The target is human lysosomal thioesterase PPT2. Its site is a largely helical surface where an aromatic and aliphatic patch lies beside charged residues.

Target sequence: SYKPVIVVHGLFDSSYSFRHLLEYINETHPGTVVTVLDLFDGRESLRPLWEQVQGFREAVVPIMAKAPQGVHLICYSQGGLVCRALLSVMDDHNVDSFISLSSPQMGQYGDTDYLKWLFPTSMRSNLYRICYSPWGQEFSICNYWHDPHHDDLYLNASSFLALINGERDHPNATVWRKNFLRVGHLVLIGGPDDGVITPWQSSFFGFYDANETVLEMEEQLVYLRDSFGLKTLLARGAIVRCPMAGISHTAWHSNRTLYETCIEPWLS

Starting antibody Fv: VH: QVQLVQSGAEVKKPGSSVKVSCKASGGTFSDYAISWVRQAPGQGLEYLGYIIPMFGIAKYNEKFKGRVTITADKSTSTAYMELSSLRSEDTAVYYCARGPGFPDYWEGYFDYWGQGTMVTVSS VL: DVVMTQSPLSLPVTLGQPASISCRSSQSLVYRDGNTYLYWFQQRPGQSPRRLIYKVSNRDSGVPDRFSGSGSGTDFTLKISRVEAEDVGVYYCMQGTHRPYTFGQGTKLEIK

Here is the predicted structure of the unmutated complex.
């Protein structure tokens, strides 16, 4: 039989968004228990990411306890950051495949259609004033905002991303790295036509330097220092990179070809 | 020019509840927090919580959690604060004030205030 | 909760003379972004509070230049260089660095 699958949704999202993904899993892996966690739905997805991590941790414990041979995680968009932090804070997780579905793993520096709708005159160059304030850090969007032109503010003020990446010192960093390294496979999915994740290479742990030139994962300081285990996982052969063009941000969980190519092989 | 206009004075008995309104004009209501602060007679100011109408998110001072409910109606540009299980200690003037918001209100830490609503709790 | 302590609580001043109000916080008000979220408010008799100073030393629009704020860390001061009759009222400091937001007890400024 197949390992259970736990699905974690993204910003302004809910469990209904994954109905097609559930259908694909049922077709290729019949009998698989799939749980789409119905927590922090809609506007509740704006709550601080550490609050979300705690809530999701409580929800996954009984699922993992019922499956001693392991589980798989499929985590979409903002949900991929929740899942990565979850794997760091749980010393007893039994996750085999962590599938990161177009998640802003190294942060976000883009005027999304959603943000343009809310703030038509705002520019990504100005959001650092809000996001790195104590008020801004109470919102999940700002927890992974990464302004490459104000890296000192990111490093000092980010209450979430700079910590789970090991970019700012934390007493638990060594334990978090050890826990994360217990994962069997890290499957990174994303693509250039996403339209939301900026730069799209953030889904593969790439990100902008100060000139907005994208540095790939292996050029990032967090990789080179192995701050949370990326270099170790890559050396172990545990990182799978599955880029796919032609998929918009809201279509990753409803594209059959993407599922068959990037997800299905990892749902043992 | 932002203006915050509150509902009139109220006299209540212990154990009941009160709902104070705060109508905003002269700005974009949904973009900033509406915060609530109270002032007991002869006393200082005490923060209760806020709502951001655009997101429907309310946050409360833990001292009042369970007794205070803050809501907003975007169609009327009005925020509401409801305090339940009233005690004589809840006698105060209740103010609404503009809090921080997106994107142009991040320095809006109580820069505009309503006129206040006197709530008297007596048996 | 961060405690904000003002001194003095009552401040009688002669017209035209300077006034100084101290505010001390129980914790540093410097946030990780390097900013200090310390504010000053004026409440004239019978009126709602009015913000005077934001982030330690920045005057709001329409606030006379005789008002100034200073300080760092845990110690802050509001100064009025020449007190006028319209300055009568209660002055509050407030911190926005830590939750919940907290206010000082107030300083009542009166003309002698």
């Amino acid at each position: 039989s197949y390992k259970p699958v736990i699905v974690v949704h993204g910003l302004f999202d809910s469990s209904y968004s994954f109905r097609h993904l559930l259908e694909y899993i049922n077709e290729t892996h019949p009998g698989t228990v799939v749980t789409v966690l119905d927590l922090f739905d809609g506007r509740e997805s704006l709550r601080p990411l550490w609050e979300q991590v705690q809530g999701f941790r409580e929800a996954v414990v009984p699922i993992m306890a019922k499956a001693p041979q392991g589980v798989h995680l499929i985590c979409y968009s903002q949900g991929g950051l929740v899942c990565r932090a979850l794997l760091s804070v749980m010393d007893d997780h039994n996750v085999d495949s962590f599938i990161s579905l177009s998640s802003p793993q190294m942060g976000q520096y883009g005027d999304t259609d959603y943000l343009k709708w809310l703030f038509p005159t705002s520019m990504r160059s100005n959001l650092y004033r809000i996001c790195y304030s104590p008020w801004g850090q109470e919102f999940s969007i700002c927890n992974y905002w990464h302004d490459p032109h104000h890296d000192d503010l990111y490093l000092n003020a980010s209450s979430f991303l700079a910590l789970i990446n090991g970019e700012r010192d934390h007493p638990n960093a060594t334990v978090w790295r050890k826990n994360f390294l217990r994962v069997g496979h890290l499957v990174l999915i994303g693509g250039p036509d996403d339209g939301v994740i900026t730069p799209w290479q953030s889904s593969f742990f790439g990100f902008y330097d100060a000139n907005e030139t994208v540095l790939e994962m292996e050029e990032q300081l967090v990789y080179l220092r192995d701050s949370f285990g990326l270099k170790t996982l890559l050396a172990r052969g545990a990182i799978v990179r599955c880029p796919m063009a032609g998929i918009s941000h809201t279509a990753w969980h409803s594209n059959r070809t993407l599922y068959e190519t990037c997800i299905e092989p990892w749902l043992s | 020019q932002v203006q915050l206009v509150q509902s009139g004075a109220e006299v209540k008995k212990p154990g009941s509840s009160v709902k104070v309104s705060c109508k905003a004009s002269g700005g974009t209501f949904s973009d900033y927090a509406i915060s609530w602060v109270r002032q007991a007679p002869g006393q200082g100011l005490e923060y209760l919580g806020y709502i951001i109408p655009m997101f429907g998110i309310a946050k409360y001072n833990e001292k009042f959690k369970g007794r205070v409910t803050i809501t907003a109606d975007k169609s009327t540009s009005t925020a509401y604060m409801e305090l339940s299980s009233l005690r004589s200690e809840d006698t105060a003037v209740y103010y609404c004030a503009r809090g921080p918001g997106f994107p142009d209100y991040w320095e809006g830490y109580f820069d505009y205030w309503g006129q206040g609503t006197m709530v008297t709790v007596s048996s | 909760d961060v405690v904000m302590t003002q001194s003095p609580l009552s401040l009688p001043v002669t017209l035209g003379q300077p006034a100084s109000i101290s505010c001390r916080s129980s914790q540093s008000l410097v946030y990780r972004d390097g900013n200090t979220y310390l504010y000053w408010f004026q409440q004239r008799p019978g009126q709602s509070p009015r913000r005077l100073i934001y982030k330690v030393s920045n005057r709001d629009s329409g606030v006379p230049d005789r008002f100034s704020g200073s300080g760092s860390g845990t110690d802050f001061t509001l100064k009025i260089s020449r007190v006028e009759a319209e300055d009568v009222g209660v002055y509050y400091c407030m911190q926005g660095t830590h939750r919940p937001y907290t206010f000082g007890q107030g300083t009542k400024l009166e003309i002698k």

Numbering is sequential along each chain. Antibody residues are marked heavy or light, and unmarked residues belong to PPT2. All structures here are predicted, and the binding outcomes are computed from their interfaces rather than measured.

Initially, CDR-H2 and CDR-H3 cover L46, L118, F119, I130, W135 and F139. Light Y31 and light Y37 rest against P134, while light R99 forms a salt bridge with E138.

The first candidate combines heavy G56W in CDR-H2 with heavy F102A in CDR-H3. The glycine grazes R43, and the phenylalanine lies against F119, I130 and W135. Predicted affinity decreases sharply, so the starting antibody remains the working design. No reliable pose emerges. Removing a ring from the hydrophobic patch could be costly, as could crowding CDR-H2 with tryptophan, but the effects cannot be separated.

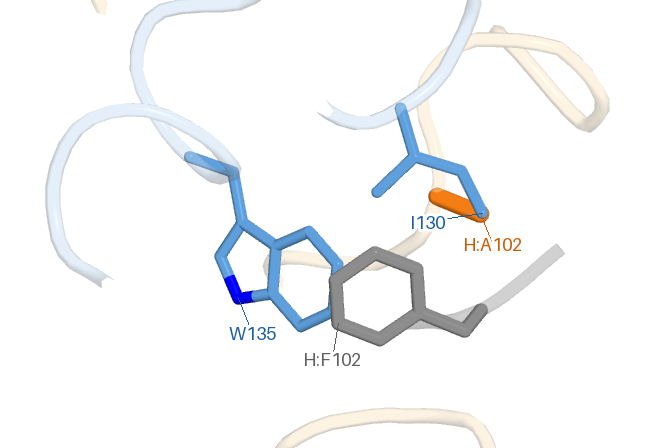
Heavy F102A is shown near I130 and W135, with the old binder overlaid on the new pose, the old side chain gray, the new one orange and target residues blue. Dashes in these pictures mark polar contacts in a single prediction; a bond that most other predictions lack is treated as absent in the text.

Heavy G101S and heavy P103S alter CDR-H3, where the glycine brushes W135 and the proline skims S122 and I130. The pair is predicted to strengthen binding and enters the working design. Heavy S103 makes a backbone hydrogen bond to T121, while heavy S101 has only marginal contacts. Heavy Y50 gains packing against W135 and F139, and heavy F102 reaches F139, suggesting that the altered loop seats the aromatics better.

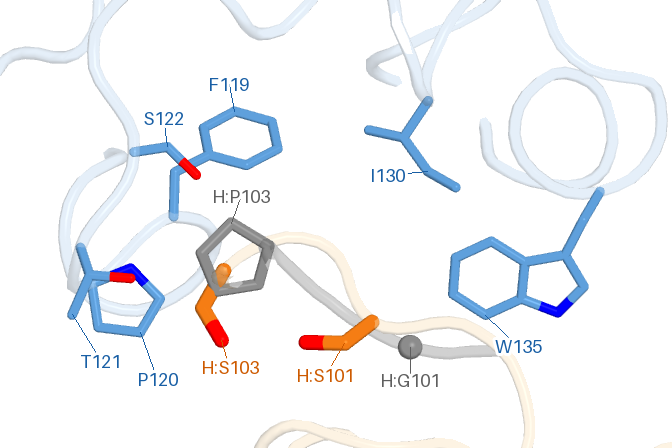
Heavy P103S and heavy G101S appear with T121, S122, I130 and W135.

Heavy K59N replaces a CDR-H2 lysine that holds E138 through a salt bridge and a backbone hydrogen bond, while heavy P100L replaces a CDR-H3 proline against W135. The combination is computed to be strongly unfavorable and is dropped. The leucine still meets W135, but the asparagine scarcely reaches E138, the pose shifts, and heavy Y50 and heavy I52 lose W135. Lost charge pairing, altered loop shape or both may be responsible.

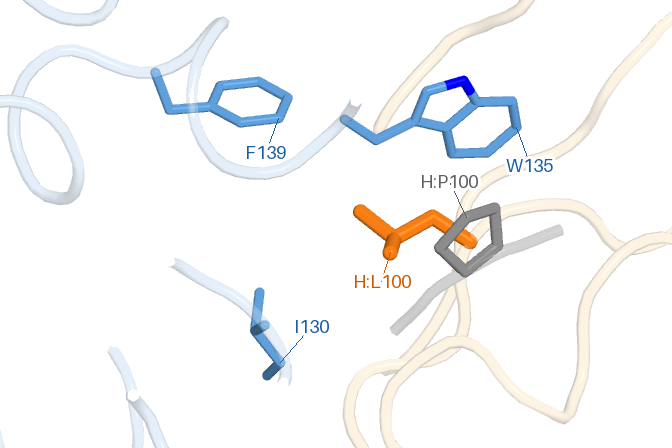
Heavy P100L is shown beside I130, W135 and F139.

The next candidate carries heavy I57Y, heavy S101G and light G96A. The CDR-H2 isoleucine contacts L46, the serine skims I130 and W135, and the CDR-L3 glycine grazes P134. Predicted affinity is essentially unchanged, and the working design stands. Heavy Y57 meets R47 and F139, and heavy G101 makes a backbone hydrogen bond to W135. Heavy F102 loses I130 and W135, however, which may cancel those gains.

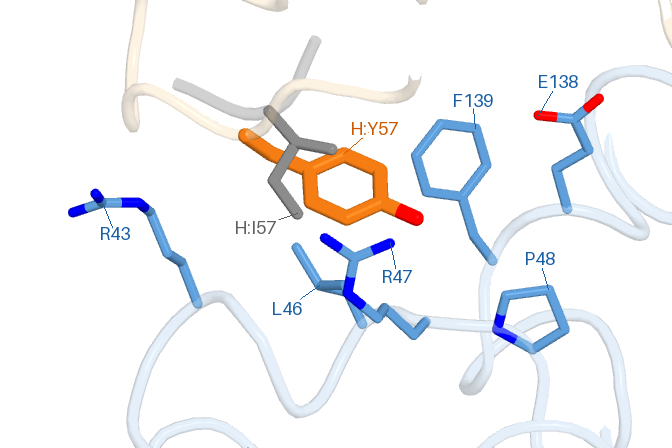
Heavy I57Y appears among L46, R47 and F139.

Heavy I57F, paired with heavy S101G, again replaces the isoleucine on L46 and the serine near I130 and W135. This version is predicted to weaken binding slightly and is set aside. Like tyrosine, the phenylalanine lies against R47 and F139, while heavy F102 loses I130. In these combinations, either ring seems to redistribute packing without improving it.

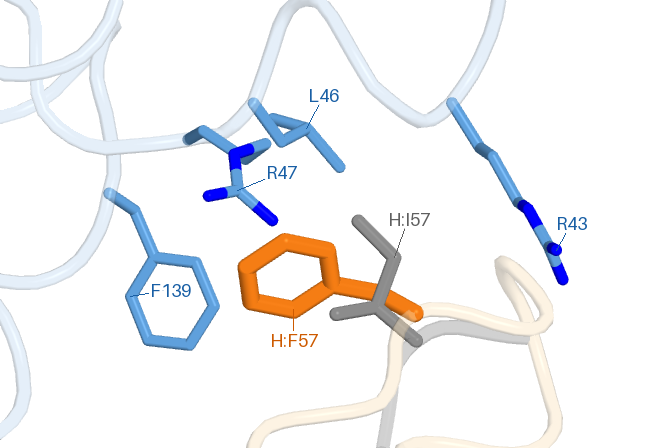
Heavy I57F is drawn with R43, L46, R47 and F139.

Another candidate joins heavy Y50W, heavy Y105N and light G96A. Heavy Y50 in CDR-H2 contacts W135 and F139 and hydrogen-bonds to E138. Heavy Y105 in CDR-H3 lies along S122, N126, L127 and R129 and bonds to the M123 backbone, while light G96 grazes P134. Predicted affinity increases slightly, and all three are carried forward. The tryptophan keeps the aromatic contacts without the hydrogen bond, the asparagine has no lasting contact, and the alanine stays marginal. Heavy A33 gains W135 and heavy W106 gains N126. Better packing around W135 may outweigh the losses, though no single substitution can be credited.

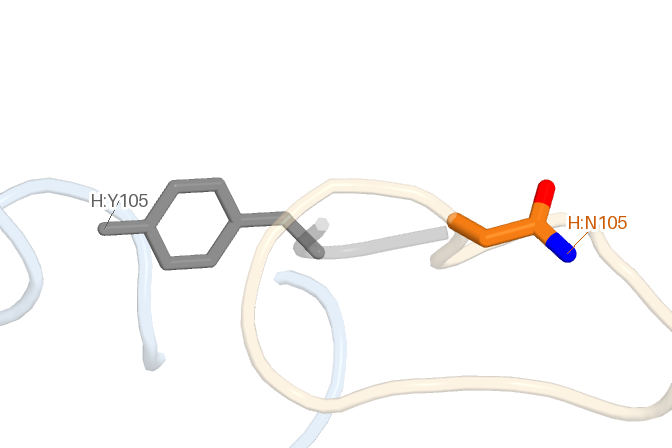
Heavy Y105N is shown with the old binder overlaid on the new pose and no target residue near enough to draw.

Heavy D31Y changes a CDR-H1 aspartate that just reaches P120. It is computed to be neutral and is not adopted. The tyrosine rests on P120 and hydrogen-bonds to the W117 backbone, but heavy M54 loses L118 and heavy F102 loses I130. Gains at the rim may be offset nearer the center.

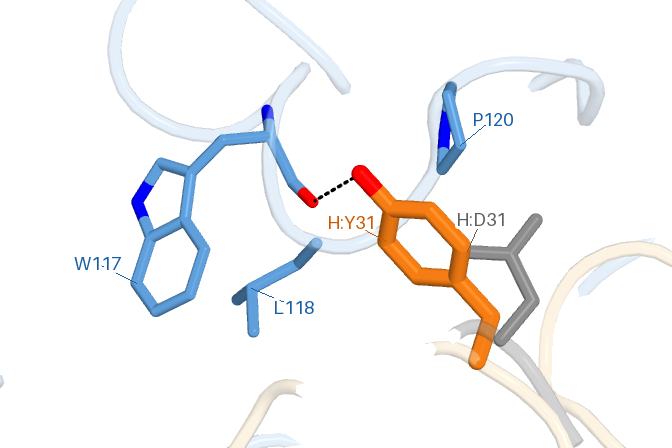
Heavy D31Y appears beside W117, L118 and P120.

Heavy M54Y, heavy F102M and heavy S103Y come together. The CDR-H2 methionine touches L118, the phenylalanine nestles among F119, L127, I130, W135, F139 and C142, and the serine now has no persistent partner. Predicted affinity decreases, and the working design is retained. Heavy M102 keeps only F119, I130 and F139, and heavy Y54 merely brushes R43 and W117. Heavy Y103 adds packing with F119 and P120 and a bond to the L118 backbone. As with alanine, losing the heavy F102 ring is a plausible cause, but it is not isolated.

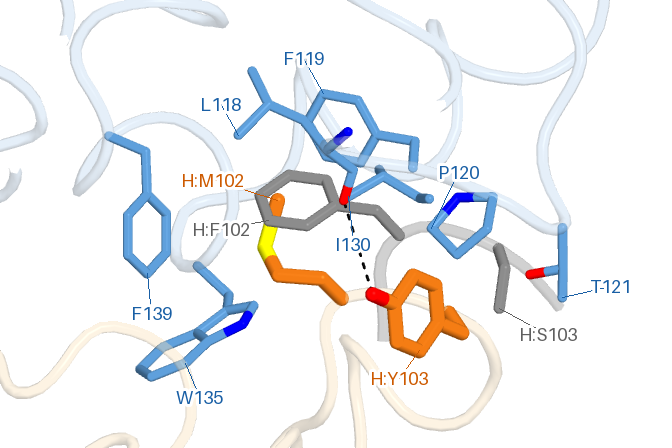
Heavy F102M and heavy S103Y are shown with L118, F119, P120, I130, W135 and F139.

Heavy D31Y returns with heavy S101G and, in CDR-L3, light Y101W. The old residues make only glancing contacts: the aspartate with P120, the serine with I130 and W135, and the tyrosine with W135. Predicted binding stays about level, so none is kept. Light W101 packs against W135 and heavy Y31 engages W117, L118 and P120. Meanwhile, heavy A33 loses W135 and heavy W50 loses F139, suggesting another exchange of contacts.

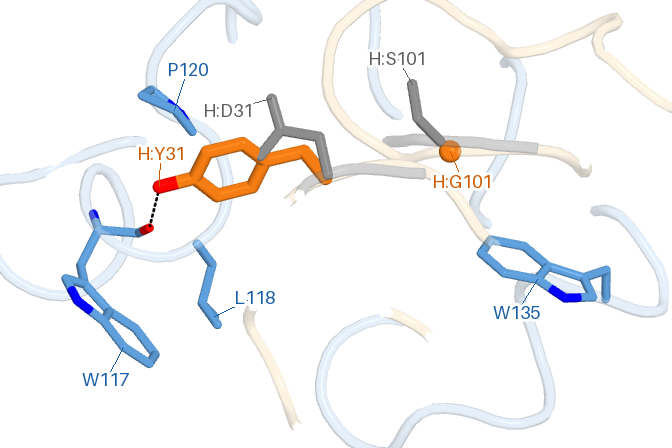
Heavy D31Y and heavy S101G appear with W117, L118, P120 and W135.

Heavy D31Y is next paired with heavy K59R. The aspartate borders P120, and the lysine forms salt bridges with E51 and E138 near the like-charged R47. Computed affinity hardly moves, leaving the working design in place. The tyrosine rests on P120, while the arginine keeps the E138 bridge and lies against R47 but loses E51. Retaining the positive charge may explain why the swap is tolerated.

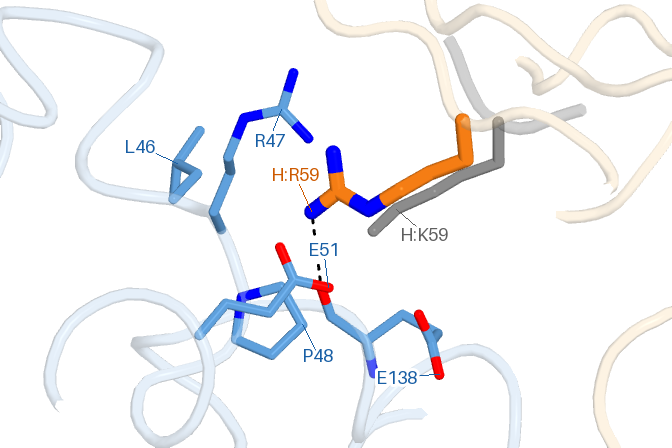
Heavy K59R is drawn with R47, E51 and E138.

A further candidate makes heavy S101G, heavy S103T and light G34A. Heavy S101 skims I130 and W135, while neither heavy S103 nor the CDR-L1 glycine has a stable contact. The set is computed to be slightly favorable and becomes the working design. Heavy T103 now packs against T121, whereas the other two gain nothing evident. Threonine's extra methyl group may help, although effects on loop shape are also possible.

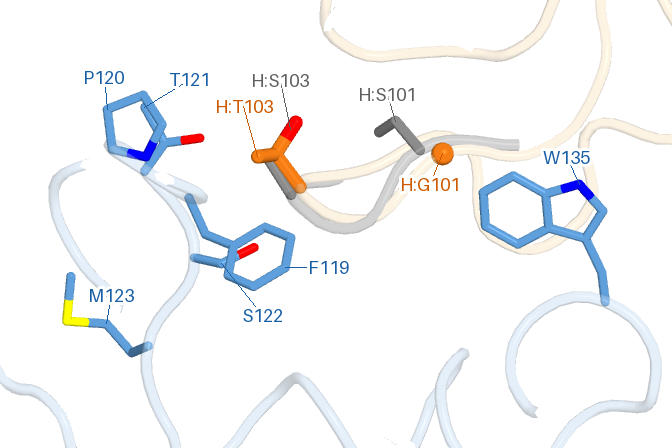
Heavy S103T and heavy S101G are shown with T121, S122, M123 and W135.

Heavy D31Y and light Y101W are now combined with light R59L in CDR-L2. The aspartate and arginine have no consistent target contact, and light Y101 grazes W135. No appreciable change in affinity is predicted, and the candidate is passed over. Heavy Y31 meets L118 and P120. Light W101 reaches W135 as heavy A33 and heavy Y109 lose it, so these side chains may compete for one surface.

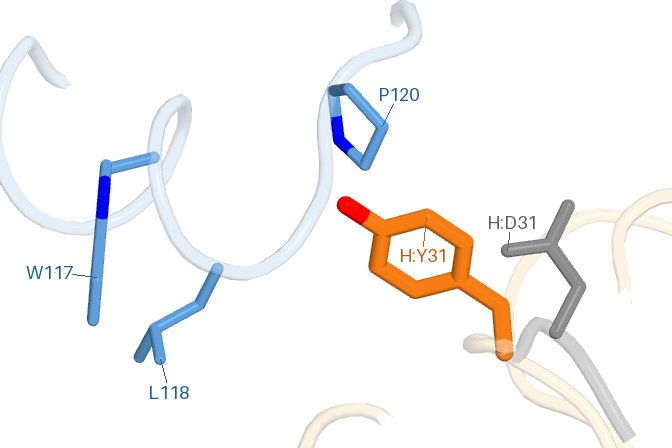
Heavy D31Y is drawn near W117, L118 and P120.

Heavy N105D puts a negative charge at a CDR-H3 position with no lasting target contact. It is predicted to weaken binding slightly, so asparagine stays. The aspartate also finds no partner, while heavy F102 loses I130 and W135 and heavy F55 loses F139. Local contacts do not explain the result, and the effect may be indirect.

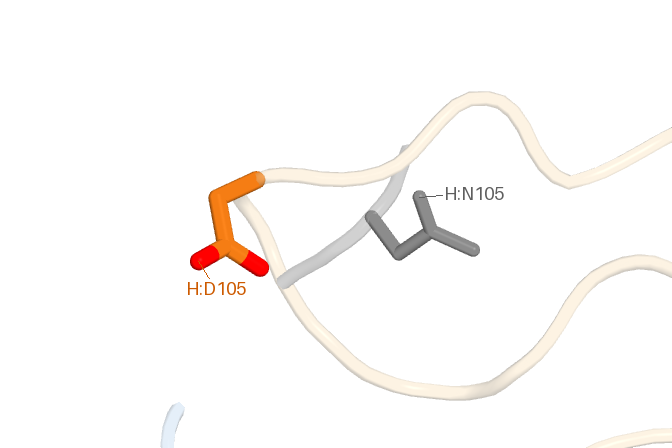
Heavy N105D is shown with no target residue close enough to include.

Heavy K59R is combined with light R59L. The lysine bridges E51 and E138, while the light-chain arginine has no regular partner on PPT2. The pair is computed to be neutral and is not taken up. Heavy R59 preserves both bridges and adds packing with P48, but remains near R47, so the charge balance is probably similar.

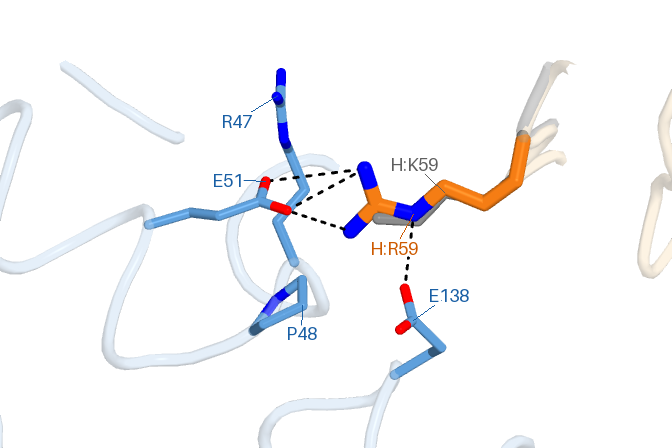
Heavy K59R appears with R47, P48, E51 and E138.

Heavy K59R alone replaces the same lysine between E51 and E138. Predicted affinity is about the same, and lysine is retained. Here the arginine stays near R47 and forms neither bridge, while heavy F55 gains Y114 and heavy T103 gains F119. Those gains may compensate, or the exact salt bridges may matter less than a nearby positive charge.

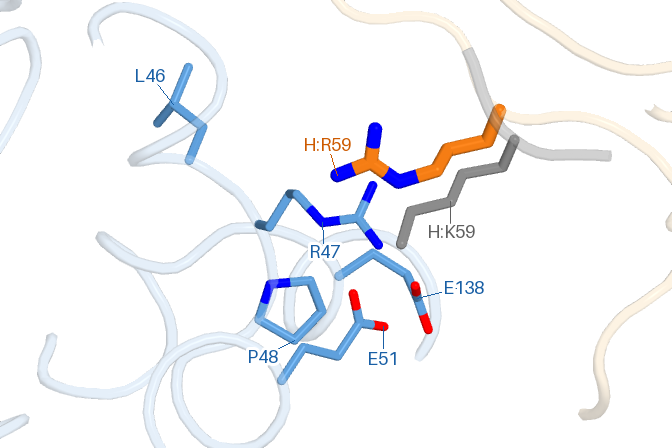
Heavy K59R is shown among L46, R47, P48, E51 and E138.

The best design overall carries heavy Y50W, heavy P103T, heavy Y105N, light G34A and light G96A, with heavy position 101 back at glycine. Its interface is modelled with confidence, and its predicted binding is far stronger than that of the starting antibody.

Final sequence: VH: QVQLVQSGAEVKKPGSSVKVSCKASGGTFSDYAISWVRQAPGQGLEYLGWIIPMFGIAKYNEKFKGRVTITADKSTSTAYMELSSLRSEDTAVYYCARGPGFTDNWEGYFDYWGQGTMVTVSS VL: DVVMTQSPLSLPVTLGQPASISCRSSQSLVYRDANTYLYWFQQRPGQSPRRLIYKVSNRDSGVPDRFSGSGSGTDFTLKISRVEAEDVGVYYCMQATHRPYTFGQGTKLEIK

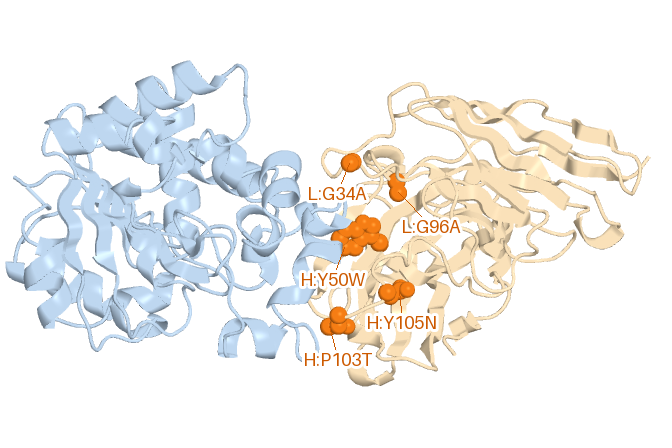
The whole complex shows PPT2 in pale blue and the antibody in pale orange, with side chains that differ from the start as orange spheres.

The predictions favor a binder that surrounds W135 and F139 with hydrophobic side chains. Heavy W50, heavy I52 and heavy F102 contact both, while heavy A33, heavy P100 and heavy Y109 help enclose W135. Heavy M54, heavy F55, heavy I57 and heavy W106 extend this cover across L46, L118, F119 and I130, and the light-chain tyrosines sit on P134. Beside E51 and E138, the favored designs carry positive charge from light R99 and either lysine or arginine at heavy 59. Small polar residues suit heavy 103, and asparagine is slightly preferred over aspartate at heavy 105.

The predictions argue against replacing heavy F102, or combining loss of charge at heavy 59 with leucine at heavy 100, although these warnings come from grouped substitutions. Larger aromatics at heavy 31, heavy 57 or light 101 bring no net predicted benefit in the candidates tried. A new contact is best judged by whether the existing packing around I130, W135 and F139 survives it.